Engineer: The target is cell division protein ZapA from Synergistales, with this sequence: MASLREVSVKIGKHTYYLRTSLDDESLQSITGLTSEIAGGIKNADQENVLLLSCLQLAWLVQKLGRALEQMLDDISDKEEQ

The starting design is an 86-residue minibinder: MSVAELLAAIIRKIEKKLGNPSPNTQLIITIVAIEIASEIIRENGGPNISDEELDRIVESAPGMVEELYEEYRRETFDGVLDSSNQ

How does it sit on the target?

Analyst: All structures and outcomes here are computed, and none reflects a measured affinity. The binder's second helix lies along a mostly helical site, placing Leu27, Ile31 and Ile34 against the target's Leu60, Leu64, Ala67, Leu68 and Met71. At one end, binder Ser22 and Asn24 hydrogen-bond to target Glu36. At the other, binder Ser38 and Arg42 engage target Asp74. From the binder's third helix, Glu71, Tyr72 and Thr76 gather around target Trp59.

Engineer: What does S38T do in the binder's second helix?

Analyst: It comes out behind the starting design, our reference, in the prediction. Ser38 rests against target Met71 and hydrogen-bonds to Asp74. Threonine keeps a hydroxyl but adds a methyl group, which may fit poorly. The variant has no reliable modelled pose, so that remains an inference.

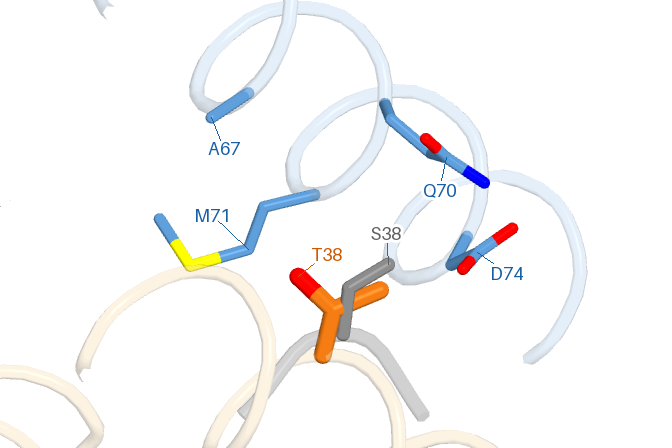
S38T is shown with target Ala67, Gln70, Met71 and Asp74, with the old side chain gray, the new one orange and target residues blue. Dashes in these pictures mark polar contacts in a single prediction; the text follows the consensus of the predictions, so the two can differ.

Engineer: And S38V at the same position?

Analyst: That variant is expected to be a much weaker binder. Valine has no hydroxyl to offer target Asp74, and its branched shape is generally less comfortable in a helix. Either could contribute, but the pose is too uncertain to assign new contacts.

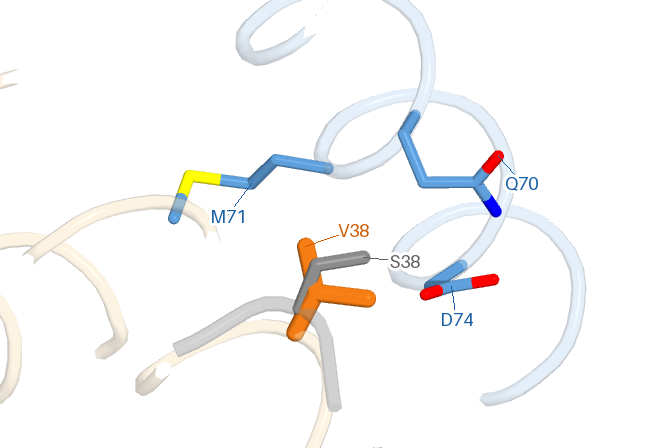
S38V appears beside target Gln70, Met71 and Asp74.

Engineer: How about S38A?

Analyst: It falls behind in the prediction, again without a dependable pose. Alanine is small and suits helices, so bulk alone is unlikely to explain these results. Losing serine's hydrogen bond to target Asp74 is a plausible cost. The reference keeps Ser38.

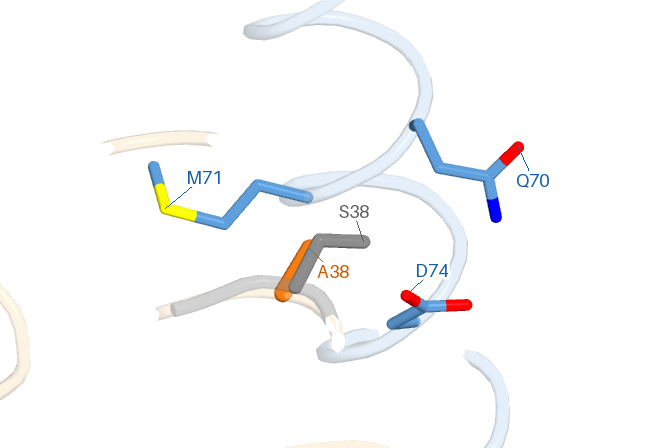
S38A is drawn with target Gln70, Met71 and Asp74.

Engineer: In the binder's third helix, what happens with Y69K?

Analyst: The prediction puts it about level with the reference. Tyr69 only grazes target Glu36, and lysine makes no lasting contact, despite a charge that could complement the glutamate. The mutation is not carried forward.

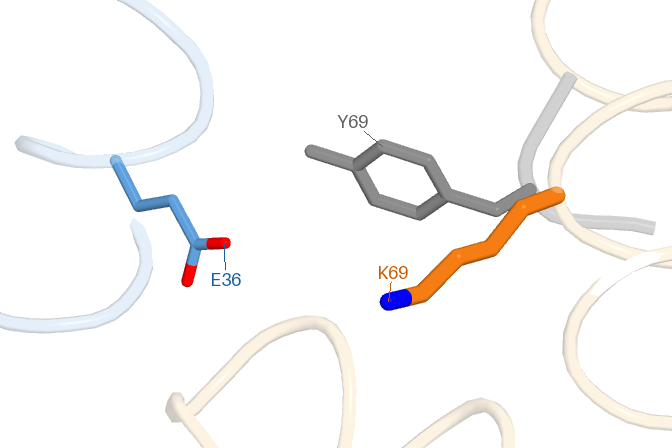
Y69K is shown with target Glu36.

Engineer: What about S84L, near the end of that helix?

Analyst: This variant comes out ahead in the prediction and becomes the reference. Neither serine nor leucine holds a consistent target contact in this comparison, so the contacts don't explain the gain. Leucine generally favors helices more than serine does and might steady this end of the binder.

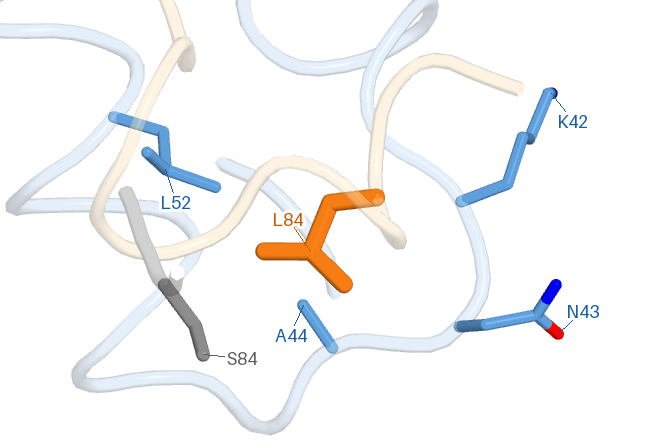
S84L is shown with the old binder laid onto the new pose, alongside target Lys42, Asn43, Ala44 and Leu52.

Engineer: With Leu84 in place, how does R42E fare?

Analyst: A weaker binder is expected. Arg42, on the binder's second helix, lies against target Asp74. Glutamate puts a negative charge close to that aspartate, probably turning attraction into repulsion. Binder Leu27 also shifts from target Leu60 to Leu33. Arg42 stays.

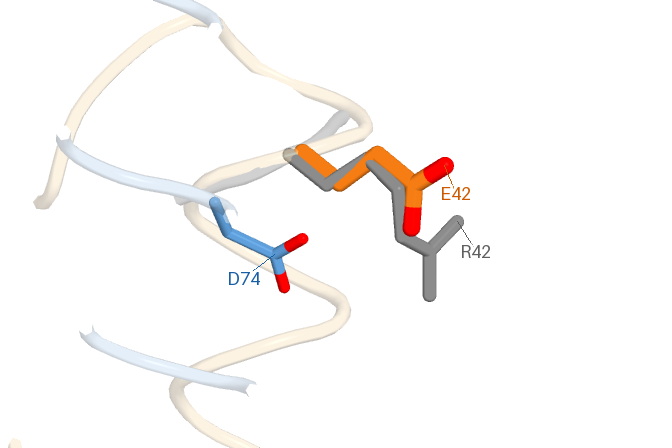
R42E appears next to target Asp74.

Engineer: What does E71W do in the third helix?

Analyst: It comes out far behind in the prediction. Binder Glu71 lies against target Trp59 and forms a salt bridge with Lys63. Tryptophan still meets Trp59 but cannot pair with the lysine in that way, which suggests that extra aromatic surface is a poor trade for the charge here.

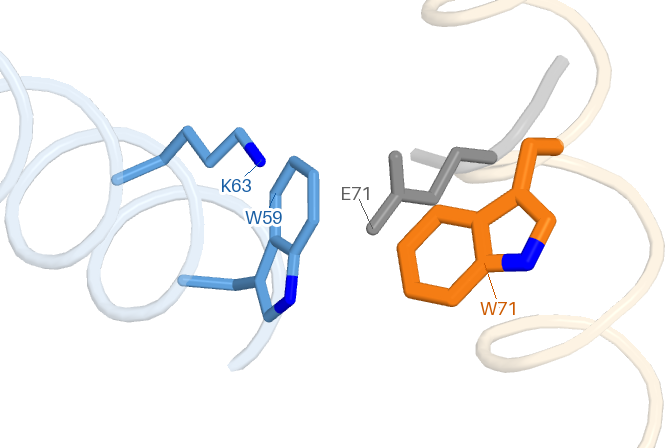
E71W is drawn with target Trp59 and Lys63.

Engineer: And S38A, this time on the reference carrying Leu84?

Analyst: It is expected to bind much more weakly than that reference. Here there is a pose to interpret: alanine keeps the contact with target Met71 but loses the hydrogen bond to Asp74. Taken with threonine and valine, this suggests the position needs both serine's hydroxyl and its small size.

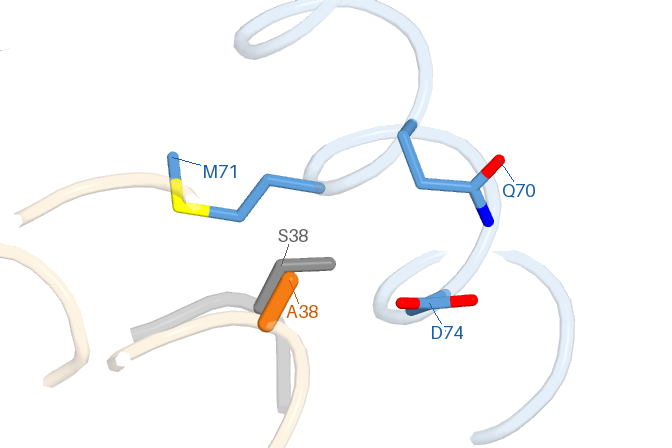
S38A in the Leu84 binder is shown with target Gln70, Met71 and Asp74.

Engineer: How does N44R compare?

Analyst: Predicted binding is essentially unchanged, so Asn44 remains. This position is on the binder's second helix, but neither side chain settles against the target. Binder Leu27 trades target Leu60 for Leu33 here too, so that shift alone need not be costly.

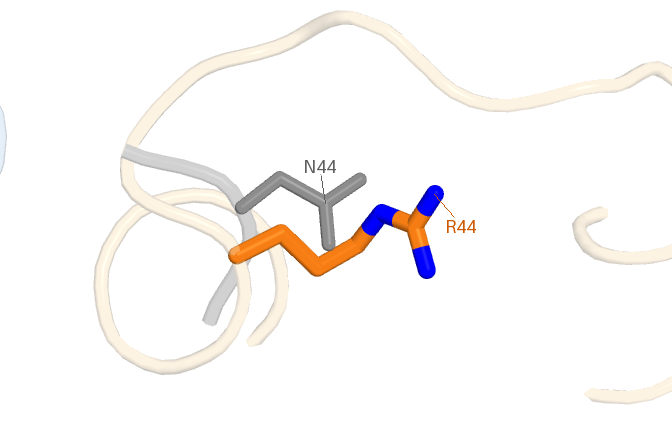
N44R is shown with no target residue close enough to be drawn.

Engineer: What happens with F77Y in the third helix?

Analyst: The variant is expected to be a stronger binder and takes over as the reference. Phe77 touches the target's Ile41 and Gln56. Tyrosine keeps target Ile41, meets Leu52 in place of Gln56, and hydrogen-bonds to the backbone of Lys42 in a target loop. The added hydroxyl or the altered packing may account for the gain in this setting.

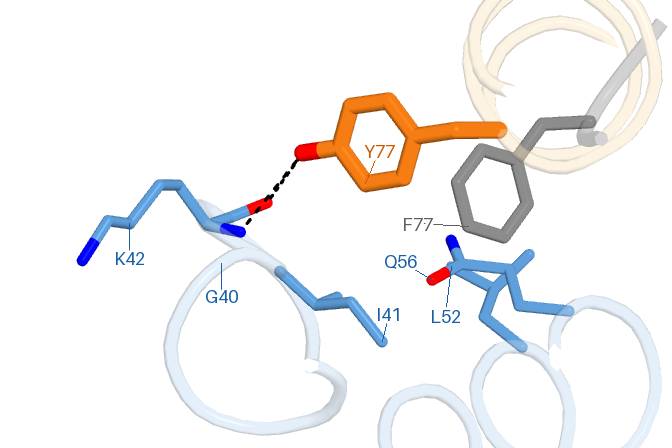
F77Y appears among target Gly40, Ile41, Lys42, Leu52 and Gln56.

Engineer: The reference now carries F77Y/S84L. What does E75I do to it?

Analyst: That mutation leaves it behind in the prediction. Glu75, on the binder's third helix, hydrogen-bonds to target Trp59, whereas isoleucine only brushes the ring. Neighboring binder Thr76 loses its Trp59 contact as well. Tryptophan has a ring NH that can donate a hydrogen bond, which may be why a polar partner suits it here.

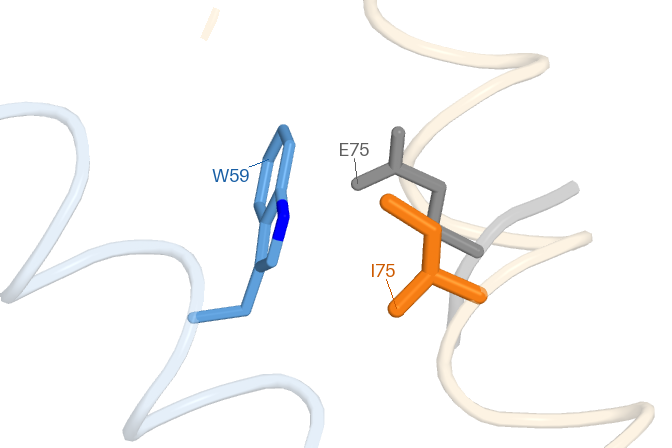
E75I is shown beside target Trp59.

Engineer: And L27R, in the second helix?

Analyst: A far weaker binder is expected. Both leucine and arginine contact target Leu33, while binder Ile41 loses its contact with target Ile75 farther along the interface. The local contacts explain little, though placing a charge on this leucine-rich surface probably carries a cost in shedding water.

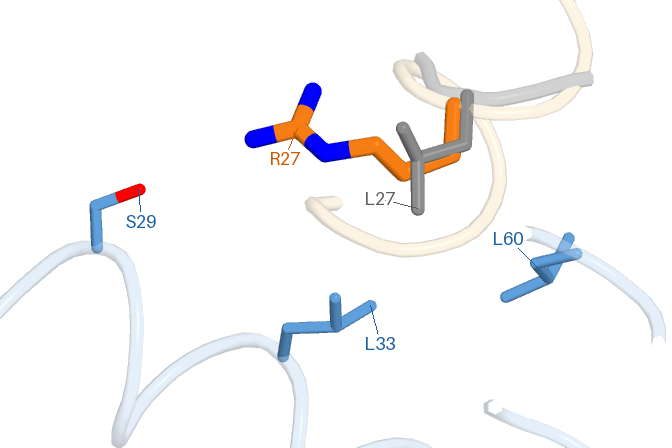
L27R is drawn with target Ser29, Leu33 and Leu60.

Engineer: What about L68I in the binder's third helix?

Analyst: It roughly ties with the reference in the prediction and is not kept. Either side chain rests against target Trp59, so the site seems to tolerate the different branching. Binder Tyr77 loses its contact with target Leu52 without an evident penalty.

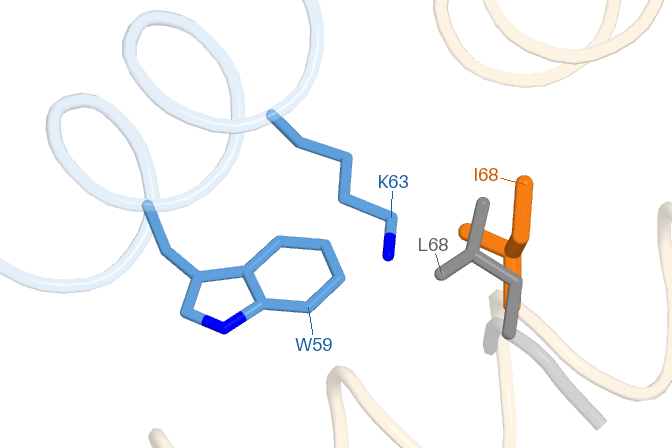
L68I appears with target Trp59 and Lys63.

Engineer: How does N24L fare, near the start of the second helix?

Analyst: It comes out ahead in the prediction and is the new reference. Asn24 touches target Glu36 and makes a backbone hydrogen bond to it. Leucine preserves both interactions and also reaches target Leu33 and Leu60, although binder Tyr77 loses target Leu52. The likely benefit is covering more nonpolar surface while keeping a hydrogen bond that does not need the asparagine side chain.

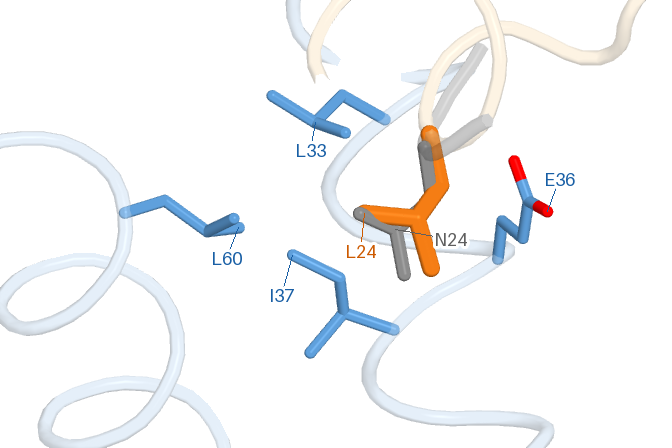
N24L is shown among target Leu33, Glu36, Ile37 and Leu60.

Engineer: From N24L/F77Y/S84L, what does the reversal Y77F do?

Analyst: It is expected to bind about equally well. In this reference, Tyr77 only skims target Lys42 and Gln56, and phenylalanine settles against Gln56. Tyrosine's earlier hydrogen bond is already absent, which may explain why removing the hydroxyl matters so little. The reference keeps Tyr77.

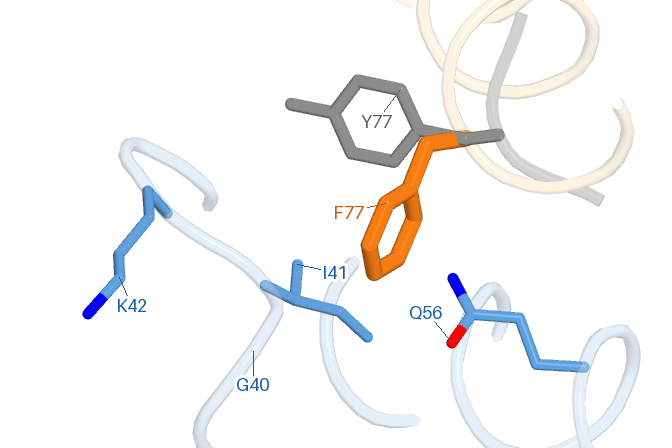
Y77F is drawn with target Gly40, Ile41, Lys42 and Gln56.

Engineer: And Y77S?

Analyst: That also comes out about even in the prediction, leaving the reference as it is. Serine replaces the ring's glancing contacts with a hydrogen bond to target Gln56. The bond may compensate, or the position may contribute little in this background.

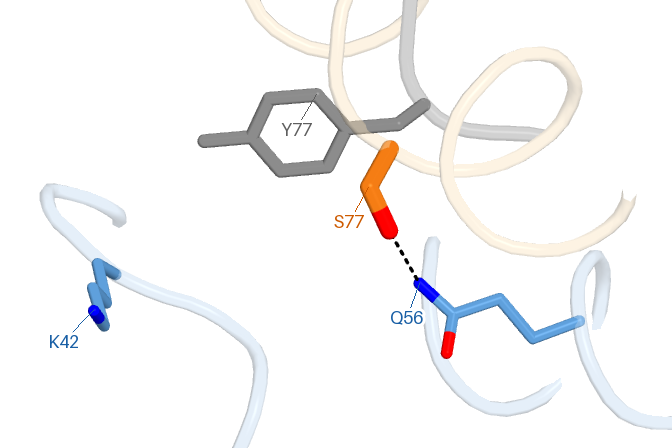
Y77S appears beside target Lys42 and Gln56.

Engineer: What does E35R do in the second helix?

Analyst: Expected binding stays much the same, and Glu35 is retained. Both side chains make only marginal contact with target Lys63 and Ala67. Binder Ile31 and Leu68 lose their contacts with target Lys63, yet the charge reversal is tolerated, perhaps because it sits at the edge of the interface.

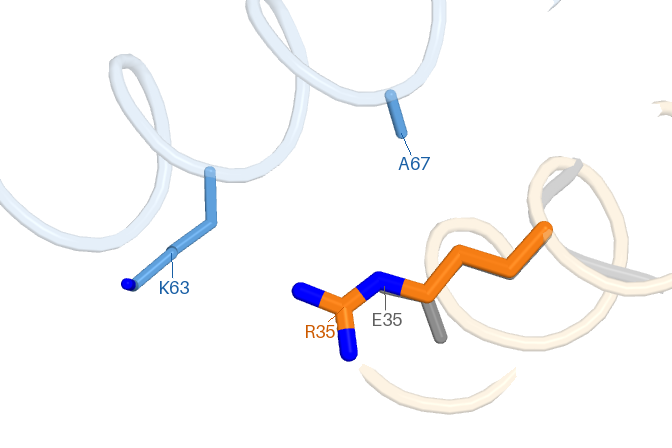
E35R is shown with target Lys63 and Ala67.

Engineer: Which design is best overall?

Analyst: The one carrying N24L/F77Y/S84L, which comes out far ahead of the start in the prediction and has a confidently modelled interface. Its sequence is: MSVAELLAAIIRKIEKKLGNPSPLTQLIITIVAIEIASEIIRENGGPNISDEELDRIVESAPGMVEELYEEYRRETYDGVLDSLNQ

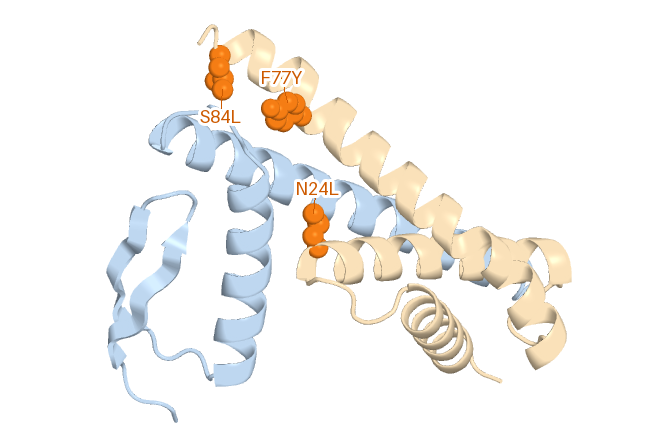
The whole final complex is shown with the target pale blue, the binder pale orange and the side chains that differ from the start as orange spheres.

Engineer: What does this target want from a binder?

Analyst: The predictions favor a nonpolar face on the binder's second helix, with specific polar partners at its ends. Binder Leu24, Leu27, Ile31 and Ile34 cover target Leu33 and the stretch from Leu60 to Met71, while binder Val3 and Ile41 reach target Ile75. Of these, only positions 24 and 27 are probed by mutation, and leucine is preferred at both. Target Glu36 takes hydrogen bonds from binder Ser22 and the backbone at position 24. Target Asp74 is best served by a small hydroxyl at binder position 38 and a positive charge at 42.

On the third helix, binder Leu68, Glu71, Tyr72, Glu75 and Thr76 surround target Trp59. Glutamate is favored at 71, where it pairs with target Lys63, and at 75, where it hydrogen-bonds to the tryptophan. In the final model, binder Val80, Leu81 and Leu84 also cover target Leu52, with Leu84 reaching target Asn48, which offers a possible reason for leucine there. Binder positions 35, 44 and 69 tolerate the mutations tried, as does 77 once Leu24 is present.

The predictions argue against replacing binder Ser38, even with threonine or alanine, putting arginine at 27 or an acid at 42, and exchanging Glu71 or Glu75 for a hydrophobic side chain that gives up the polar interaction.